Designing a minibinder against a cyanobacterial lipoprotein

The target is a lipoprotein from Cyanobacteriota. Its binding site lies along beta strands and neighbouring loops, and combines exposed backbone, charged side chains and several tyrosines.

Target sequence: MEPDSLPTEVILTYPRRSLGKINLDWTPQPGNYLNLEGQTYAVLERSHRYQYKLGGYQLQKIALYVQSAPNTADRSLYNGRWVVGDATCQFNAHSEIMRCAVNPDGPCDRCRHYEPSAAAG

Starting binder, 94 residues: DKEFYEKAKKILKAIKNILKEYPDELRKTKYKGYIILQEFDDGELQVEIQDKNYNVLAVLILDKDNKLHIPKQDPSLTEETILKILEKVKKENQ

This is the structural model for those sequences.
Amino acid sequence: MEPDSLPTEVILTYPRRSLGKINLDWTPQPGNYLNLEGQTYAVLERSHRYQYKLGGYQLQKIALYVQSAPNTADRSLYNGRWVVGDATCQFNAHSEIMRCAVNPDGPCDRCRHYEPSAAAG
Amino acid sequence: DKEFYEKAKKILKAIKNILKEYPDELRKTKYKGYIILQEFDDGELQVEIQDKNYNVLAVLILDKDNKLHIPKQDPSLTEETILKILEKVKKENQ
């Protein structure tokens, strides 16, 4: 998965407003989730805005239309999907059903084995 | 193709007139993949045709002067299919 070179505008559908522009290293799709400043949003739509520039129409902006969604306890987001436990932990399995091998029952909060992953998104 | 261009422009102009009565910046239609209809505050109408994996196959723009631009069209998406898609979008927004 290649990072998007254009900033992505995140647009709350109701009430309609922009939540700002972000740079993403993955491509959210309808049905995925994302976390912004501690709030979880469900992606409803992804669109691509072309605008006239330099003698022709060129892709200028990517828009994600979202709605608020509740956070899920004992889960975190990894590449737009929920995984058990803390996806930032080096030992996290990035699985919807398996937390990790070192502390499979959890919790990840205050876990003595926790080590941040350098590649955690 | 001049015939395709004029037919597509005619359908898009009809859609633009429908939206003037019921303005909305973004509407979505499903046709094997997804078709996104957006009206922007600068007076442009954009139709974005995506496959089922959300890859953009075509973008058609009717500018504020009702001139048609097609900055993207995947070769696999035939002109006949595009016209069928545009007619479906028109019907669903009436």
């Amino acid at each position: 998965m290649e990072p998007d070179s254009l900033p992505t505008e995140v647009i709350l559908t109701y009430p309609r407003r922009s939540l700002g522009k972000i740079n993403l290293d993955w491509t959210p799709q309808p049905g995925n989730y994302l976390n912004l400043e501690g709030q979880t949003y469900a992606v409803l739509e992804r669109s691509h805005r072309y605008q006239y520039k330099l003698g022709g129409y060129q892709l200028q902006k990517i828009a994600l239309y979202v709605q608020s969604a509740p956070n899920t306890a004992d889960r975190s987001l990894y590449n737009g999907r929920w995984v058990v436990g803390d996806a930032t932990c080096q030992f996290n399995a990035h699985s919807e059903i398996m937390r990790c091998a070192v502390n499979p029952d959890g919790p990840c909060d205050r876990c003595r084995h926790y080590e941040p992953s350098a590649a955690a998104g | 193709d001049k015939e395709f261009y004029e037919k597509a422009k005619k359908i898009l102009k009809a859609i633009k007139n429908i939206l003037k009565e019921y303005p909305d910046e973004l509407r979505k239609t499903k046709y094997k993949g997804y078709i996104i209809l957006q009206e922007f505050d600068d007076g442009e109408l954009q139709v974005e045709i995506q496959d089922k994996n959300y890859n953009v196959l075509a973008v058609l723009i009717l500018d504020k002067d009702n001139k048609l631009h097609i900055p993207k069209q995947d070769p696999s998406l035939t002109e006949e299919t595009i016209l069928k898609i545009l007619e479906k979008v028109k019907k669903e927004n009436q």

All structures and effects here come from comparing computer predictions of the complex, and none has been measured. Residues belong to the binder unless marked as the target's.

At the start, Gln46, Glu48 and Gln50 in the binder's third strand hydrogen-bond to the backbone of the target's Arg46, His48 and Tyr50. Around them, the binder forms salt bridges with target Arg16, Glu45 and Arg49 and rests against target Tyr50, Tyr57 and Tyr65.

The first mutant is p.Tyr22His/p.Asp63Asn. Tyr22, in a loop, has no lasting contact with the target, while Asp63 in the fourth strand grazes target Tyr57. The predicted effect is that binding gets stronger. His22 and Asn63 engage the target no more than the old residues did, so the contacts do not explain the gain. Both replacements are carried forward in the best design so far.

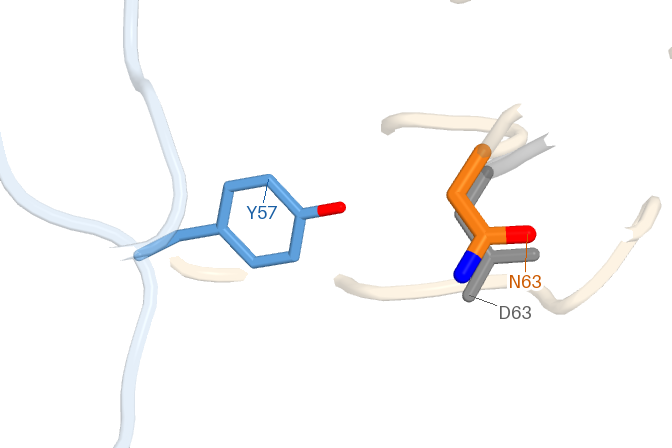
The p.Asp63Asn replacement beside target Tyr57, with the old side chain in gray, the new one in orange and the target in blue. The close-ups each come from a single predicted structure, whose polar contacts are dashed; the discussion ignores those that don't recur across predictions.

In p.Ile36Glu/p.Glu44Leu/p.Pro71Lys, three contact residues change. In the best design so far, second-strand Ile36 rests on target Ser47, third-strand Glu44 hydrogen-bonds to and lies against target Tyr57, and loop residue Pro71 sits on target Tyr50 and Tyr57. Per the model, binding moves sharply downward. The binder docks differently, with Glu36 bonding to target Ser47 and Arg49 while Leu44 and Lys71 lack steady partners. The new polar contacts probably cannot make up for those lost at the tyrosines.

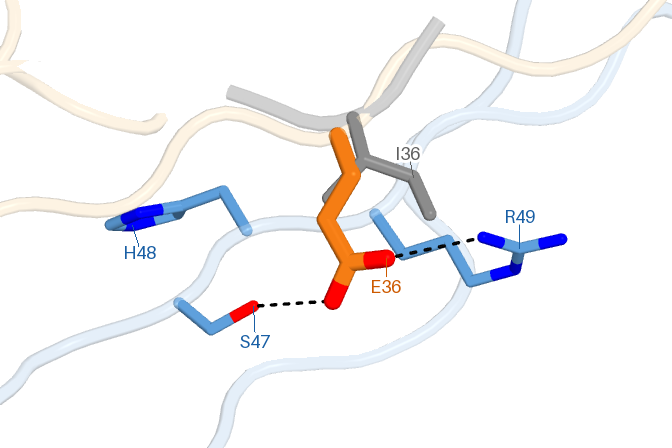
The p.Ile36Glu replacement near target Ser47, His48 and Arg49, with the old binder laid onto the new pose.

The mutant p.Glu25Asp/p.Glu44Phe/p.Asn63Val alters Glu44 along with loop residue Glu25 and Asn63, which now only brush target Arg16 and Tyr57, respectively. The binder ends up binding far worse in the prediction. Asp25 stays marginal, and Val63 settles against target Tyr57, but Phe44 hardly reaches that ring. Losing the Glu44 hydrogen bond may contribute, although the second strand's contacts also rearrange.

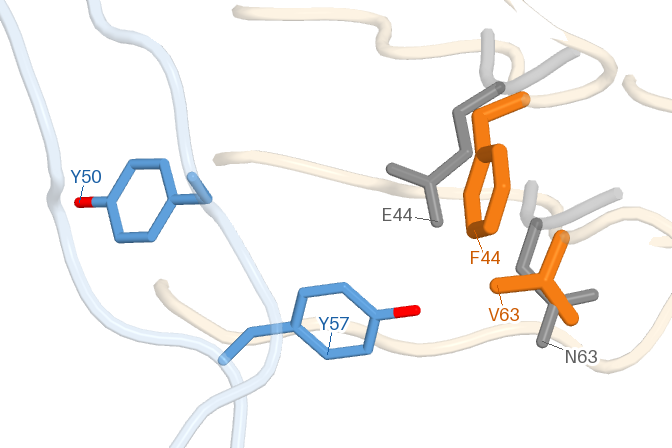
The p.Glu44Phe/p.Asn63Val replacements with target Tyr50 and Tyr57.

Next, p.Phe40Asn/p.Gln50Met replaces a second-strand ring lying against target Arg49 and an amide bonded to the backbone of target Arg46. The pair greatly reduces predicted affinity. No reliable bound arrangement emerges, so new contacts cannot be read. Methionine lacks glutamine's hydrogen-bonding amide, which offers one possible reason.

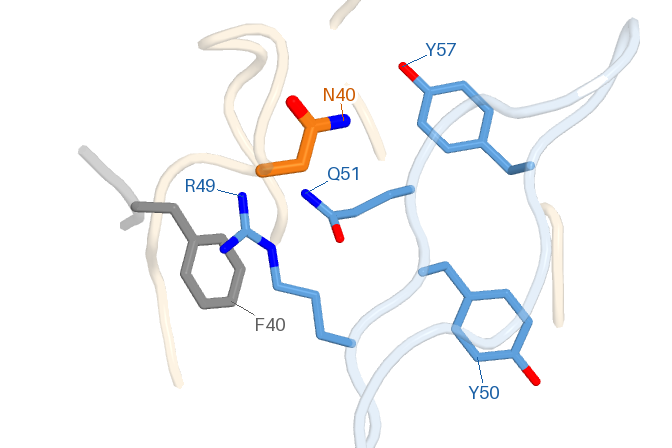
The p.Phe40Asn replacement near target Arg49, Tyr50, Gln51 and Tyr57, with the mutant laid onto the earlier pose.

The mutant p.Asn63Asp/p.Thr78Ser/p.Glu80Asp restores aspartate at the fringe of target Tyr57 and changes a loop residue and a second-helix residue, neither in steady contact. Computed affinity is decreased relative to the best design so far. The contacts at these positions stay the same and give no explanation. A preference for neutral Asn63 over aspartate would fit both this and the first mutant, but neither isolates it.

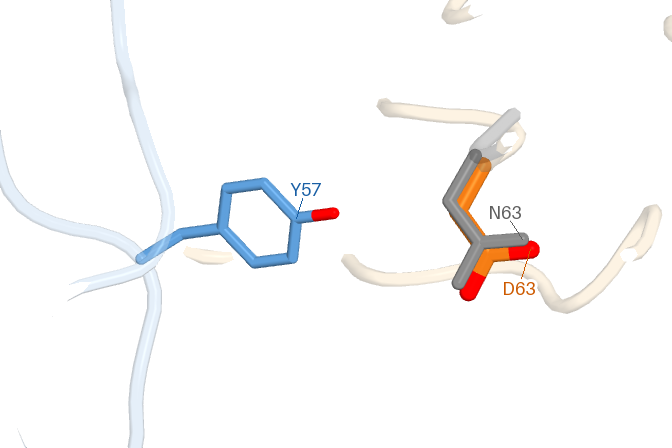
The p.Asn63Asp replacement beside target Tyr57.

In p.Leu26Lys/p.Val59Ala/p.Ile61Met, the old residues are all hydrophobic. Loop residue Leu26 lies against target Glu45 and Tyr65. In the fourth strand, Val59 meets target Tyr50, and Ile61 meets target Tyr50 and Tyr57. The expected effect is that binding gets much weaker. The binder can no longer be placed with confidence, perhaps because packing is disturbed in two regions at once.

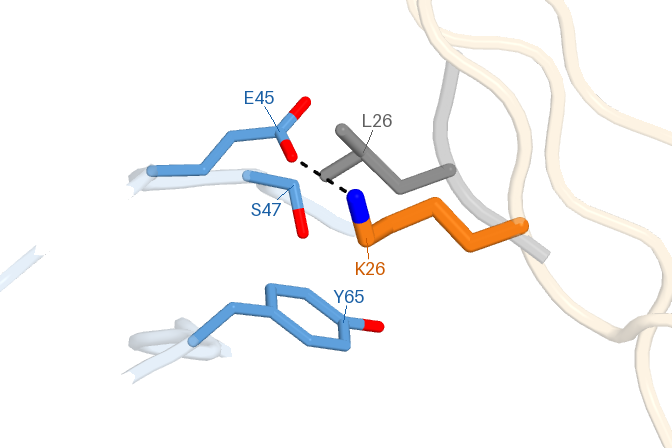
The p.Leu26Lys replacement with target Glu45, Ser47 and Tyr65.

The mutant p.Leu26Lys/p.Asn63Leu removes the same leucine from target Glu45 and Tyr65, this time together with the asparagine that skims target Tyr57. Modelled binding moves far below that of the best design so far. Neither new residue holds a contact, and the second strand's contacts shift. Lysine might seem a natural partner for target Glu45, yet no salt bridge forms, suggesting that leucine's nonpolar bulk suits this spot better.

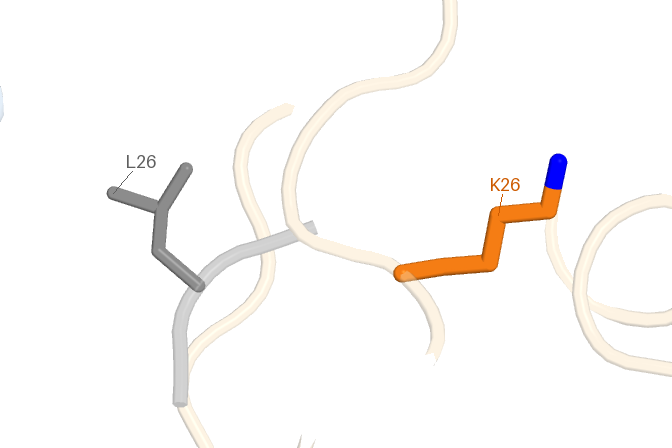
The p.Leu26Lys replacement, with the old binder laid onto the new pose and no target residue close enough to draw.

The mutant p.Lys28Arg/p.Gln46Leu/p.Glu48Asp changes the first-strand lysine paired with target Glu45 and two third-strand residues. Gln46 bonds to the backbone of target His48 and Tyr50, while Glu48 lies against target His48 and bonds to its backbone and side chain. The binder is predicted to end up binding much worse. Arg28 keeps the salt bridge, and the shorter Asp48 keeps its hydrogen bonds but loses the packing. Leucine's side chain cannot hydrogen-bond to backbone, which plausibly accounts for part of the loss.

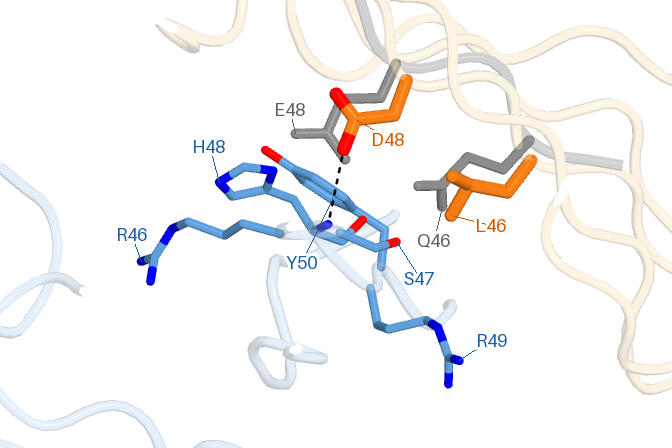
The p.Gln46Leu/p.Glu48Asp replacements along the target strand from Arg46 to Tyr50.

With p.Asp42Ala/p.Glu48Ile, two acids go: a loop aspartate paired with target Arg49 and the glutamate holding target His48. The combination reduces computed affinity. Ala42 has no stable partner, and Ile48 lies against target His48 without hydrogen bonds. Gln38 also loses its bonds to target Ser47 and Tyr65, and Phe40 leaves target Arg49. Packing alone seems an incomplete substitute for the polar contacts.

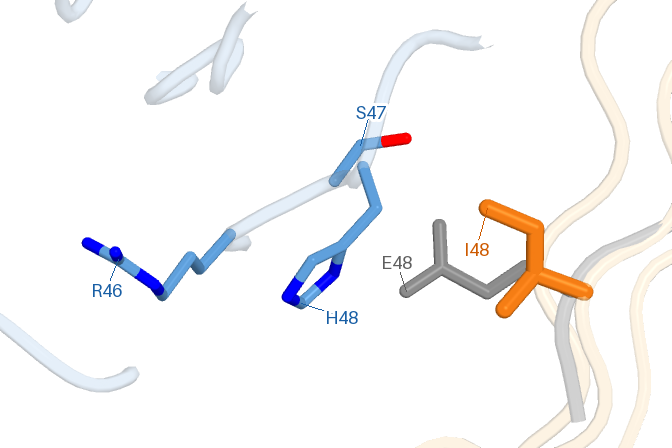
The p.Glu48Ile replacement with target Arg46, Ser47 and His48.

In p.Asp24Thr/p.Phe40Met, the outgoing loop aspartate bonds through its backbone to target Arg16, and the phenylalanine rests on target Arg49. Predicted affinity is decreased relative to the best design so far. Met40 still lies against that arginine, but the Asp42 salt bridge to it disappears, and Thr24 has no steady contact. A looser hold on both target arginines may be responsible.

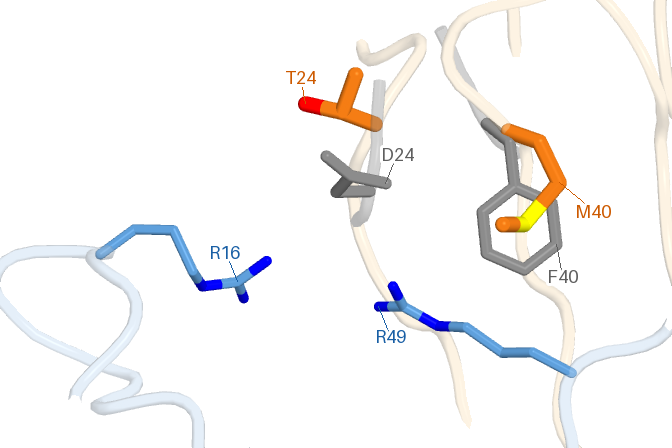
The p.Asp24Thr/p.Phe40Met replacements with target Arg16 and Arg49.

The mutant p.Gln46Asp/p.Pro71Met changes the glutamine bonded to the backbone of target His48 and Tyr50, and the proline on target Tyr50 and Tyr57. The modelled effect is that binding gets far weaker. Met71 preserves the tyrosine contacts, whereas Asp46 trades the backbone bonds for a salt bridge with target Arg49. Aspartate is shorter than glutamine and has no side-chain hydrogen-bond donor, so this result, like that with Leu46, suggests that the amide matters.

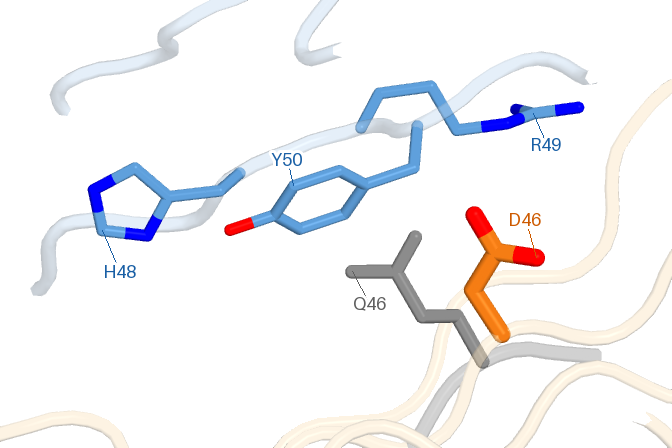
The p.Gln46Asp replacement with target His48, Arg49 and Tyr50.

In p.Glu44Thr/p.Gln50Trp/p.Asn63Phe, the original Glu44 bonds to target Tyr57, Gln50 bonds to the backbone of target Arg46, and Asn63 grazes target Tyr57. Per the model, binding drops steeply. The complex is too uncertain to interpret in detail. Disrupted hydrogen bonds and crowding by the new rings are both possible causes.

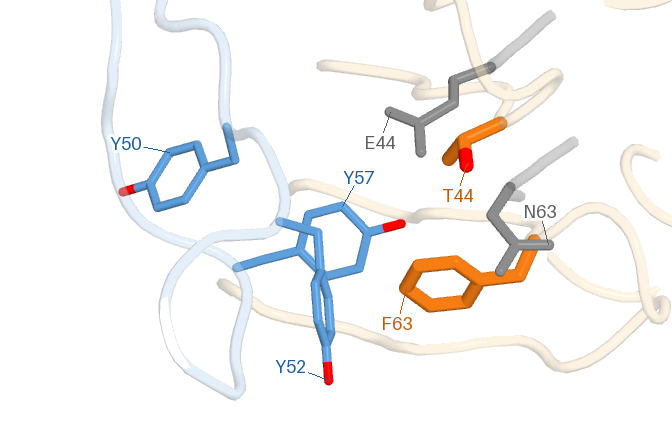
The p.Glu44Thr/p.Asn63Phe replacements near target Tyr50, Tyr52 and Tyr57, with the mutant laid onto the earlier pose.

The mutant p.Glu44Phe/p.Gln46Asp/p.Glu48Tyr changes three neighbours on one face of the third strand, which between them bond to target His48, Tyr50 and Tyr57. The binder ends up with far worse predicted binding and no dependable placement. This row of polar side chains probably helps align it with the target strand.

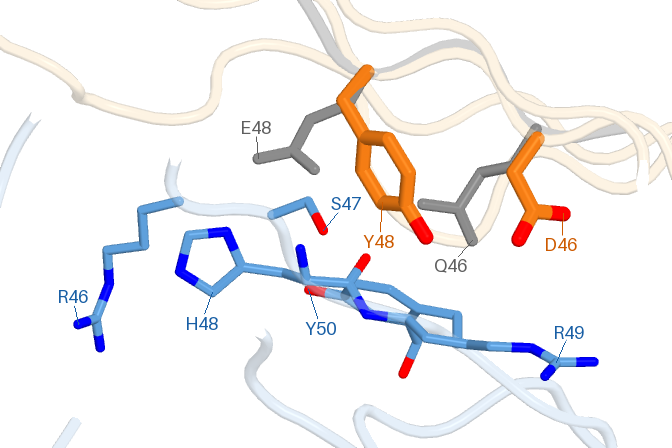
The p.Gln46Asp/p.Glu48Tyr replacements along target Arg46 to Tyr50, with the mutant laid onto the earlier pose.

On the second strand, p.Ile36Glu/p.Phe40Trp replaces the residues resting on target Ser47 and Arg49, respectively. The pair strongly reduces expected affinity. Trp40 retains the arginine contact, but Glu36 only skims target Arg46. Leu26 parts from target Tyr65, and Gln38 loses its hydrogen bonds. Both Glu36 mutants fare badly, possibly because an acid is unwelcome near target Glu45, though neither tests it alone.

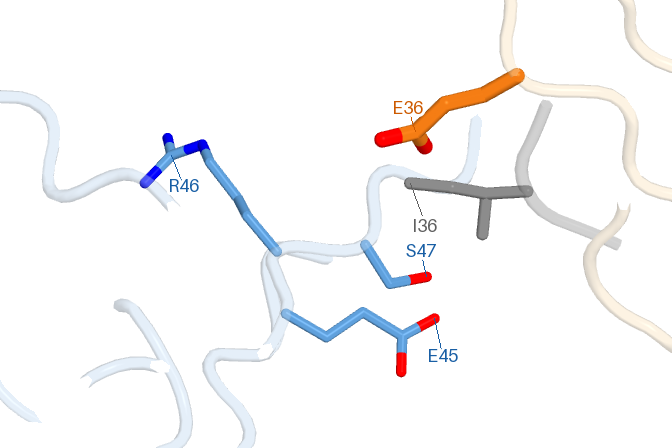
The p.Ile36Glu replacement with target Glu45, Arg46 and Ser47.

In p.Glu25Tyr/p.Glu44Leu/p.Ile61Pro, the old Glu25 brushes target Arg16, Glu44 bonds to target Tyr57, and Ile61 lies on target Tyr50 and Tyr57. Computed affinity is greatly decreased relative to the best design so far, and no convincing complex forms. Proline lacks the backbone hydrogen used in strand pairing and may distort the binder's sheet, while leucine cannot reproduce the Glu44 hydrogen bond.

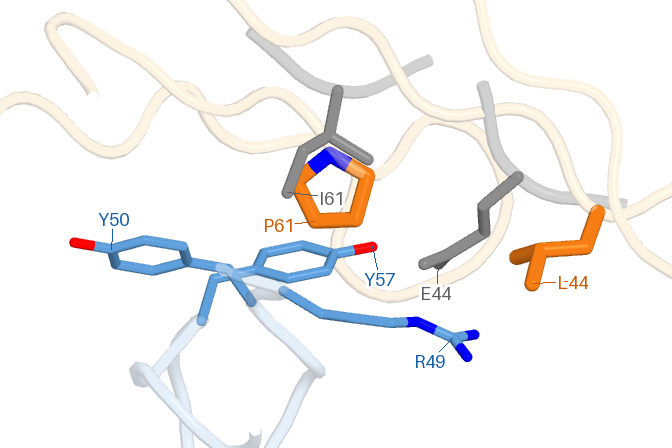
The p.Glu44Leu/p.Ile61Pro replacements near target Arg49, Tyr50 and Tyr57, with the mutant laid onto the earlier pose.

The mutant p.Asp24Tyr/p.His69Phe/p.Thr78Ser changes the aspartate whose backbone bonds to target Arg16, a fifth-strand histidine on target Tyr57, and a threonine without steady contacts. The predicted effect is that binding gets stronger. Tyr24 keeps the backbone bond, Ser78 remains uninvolved, and Phe69 reaches target Tyr52 as well as Tyr57. A nonpolar ring against both tyrosines is a plausible reason, although its contribution is not isolated.

The second strand's contacts also change. Gln38 and Phe40 let go, Leu37 rests on target Glu45 and Ser47, and Glu39 pairs with target Arg49. Similar shifts occur in several poorer mutants, so this one alone does not signal improvement. All three replacements enter the best design so far.

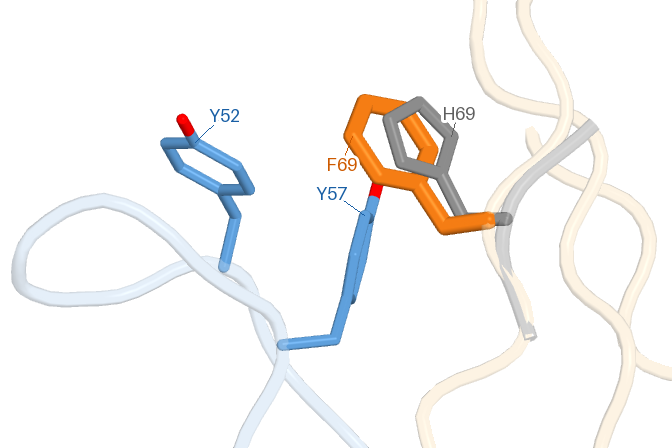
The p.His69Phe replacement with target Tyr52 and Tyr57.

From that design, p.Glu48Asn/p.Phe69Met changes the glutamate holding target His48 and the new ring on target Tyr52 and Tyr57. Modelled binding moves sharply downward. Asn48 retains only the bond to the backbone of target His48, and Met69 touches only target Tyr57. Gln50 also loses its bond to the target backbone, and Ile61 leaves target Tyr50. Each new side chain appears to do only part of its predecessor's job.

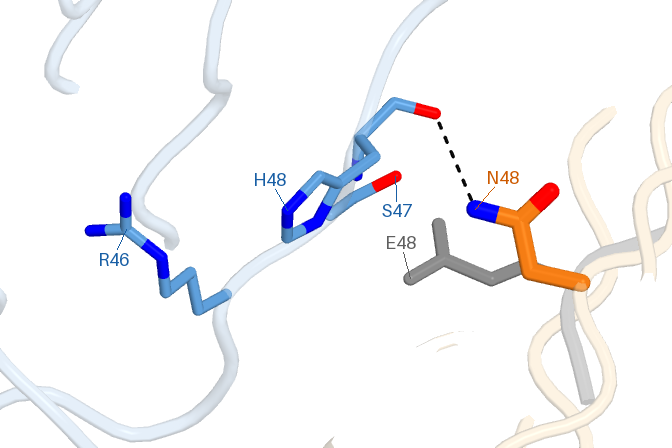
The p.Glu48Asn replacement with target Arg46, Ser47 and His48.

In p.Tyr24Gly/p.Glu39Val, the outgoing tyrosine bonds through its backbone to target Arg16. The glutamate forms salt bridges with target Arg16 and Arg49 and a hydrogen bond with target Tyr65. The binder ends up binding better in the prediction, and both replacements are kept. Gly24 and Val39 make only glancing contacts, while the backbone of Pro23 takes over the bond to target Arg16. The contacts do not readily explain the gain. Glycine may let the loop relax, and valine generally suits strands.

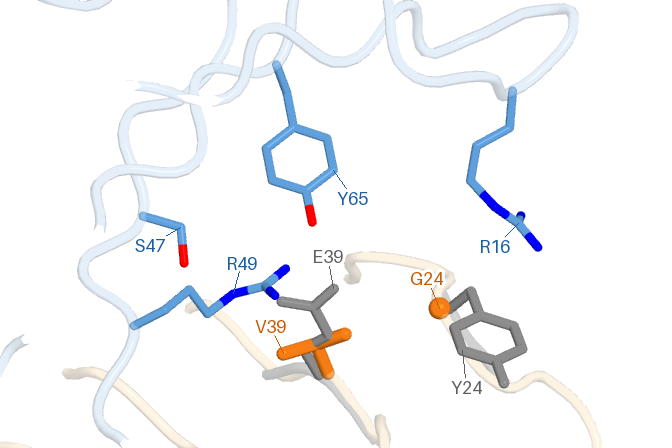
The p.Tyr24Gly/p.Glu39Val replacements with target Arg16, Ser47, Arg49 and Tyr65.

The mutant p.Leu26Phe/p.Asp41Gln/p.Glu44Phe changes the leucine on target Glu45 and Tyr65, a second-strand aspartate now paired with target Arg49, and the glutamate bonded to target Tyr57. The combination greatly reduces predicted affinity. Phe26 merely brushes target Ser47, Gln41 scarcely reaches target Arg49, and Phe44 lies on target Tyr57 without a hydrogen bond. Pro23 also releases target Arg16. The decline probably reflects these losses together.

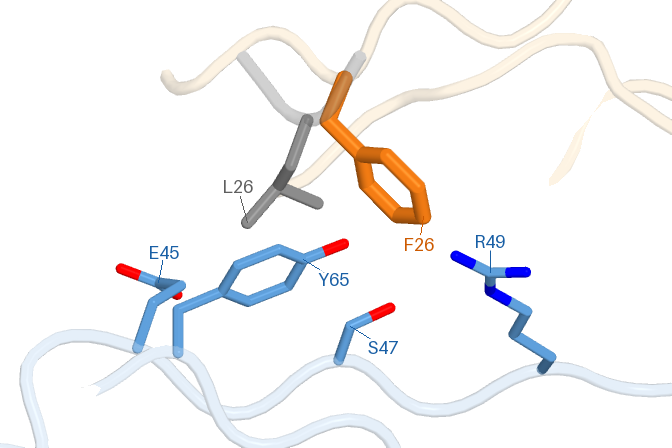
The p.Leu26Phe replacement with target Glu45, Ser47, Arg49 and Tyr65.

The best design overall is therefore the one produced by p.Tyr24Gly/p.Glu39Val. Relative to the start, it carries p.Tyr22His/p.Asp24Gly/p.Glu39Val/p.Asp63Asn/p.His69Phe/p.Thr78Ser. Its predicted binding is far better than that of the starting binder, and its interface is modelled with confidence.

Final sequence: DKEFYEKAKKILKAIKNILKEHPGELRKTKYKGYIILQVFDDGELQVEIQDKNYNVLAVLILNKDNKLFIPKQDPSLSEETILKILEKVKKENQ

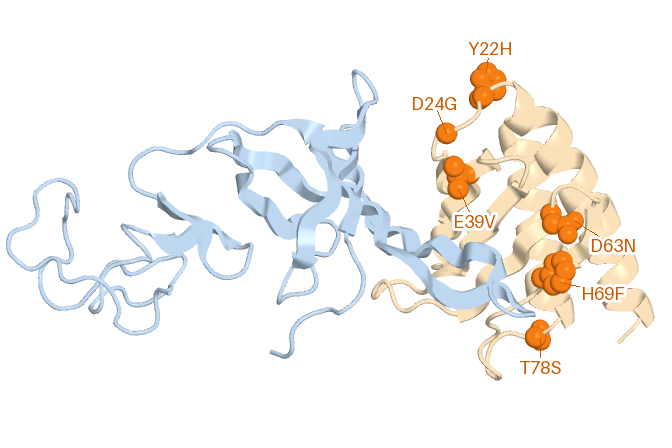
The whole final complex, with the target in pale blue, the binder in pale orange and the side chains that differ from the start as orange spheres.

For this target, the predictions favor a polar third strand flanked by nonpolar packing. Gln46 and Gln50 offer amides to the target backbone, Glu48 holds both the backbone and ring of target His48, and Glu44 bonds to target Tyr57. On one side, Val59, Ile61, Pro71 and an aromatic Phe69 cover the target's Tyr50, Tyr52 and Tyr57. On the other, Leu26 and Leu37 supply aliphatic packing around target Glu45, with Lys28 providing a positive partner. The acidic Asp41 pairs with target Arg49, the backbone of Pro23 meets target Arg16, Val56 rests on target His48, and Tyr54 lies against target Gln29 and Pro30.

The predictions disfavor hydrophobic or shortened side chains in the polar row, lysine or phenylalanine at binder position 26, glutamate at 36 and proline at 61. Extra salt bridges are no guarantee of improvement, and the second strand can meet the target in more than one way. Because every mutant combines replacements, these preferences are inferences, best supported where different mutants point the same way, as they do for keeping the third strand's hydrogen bonds intact.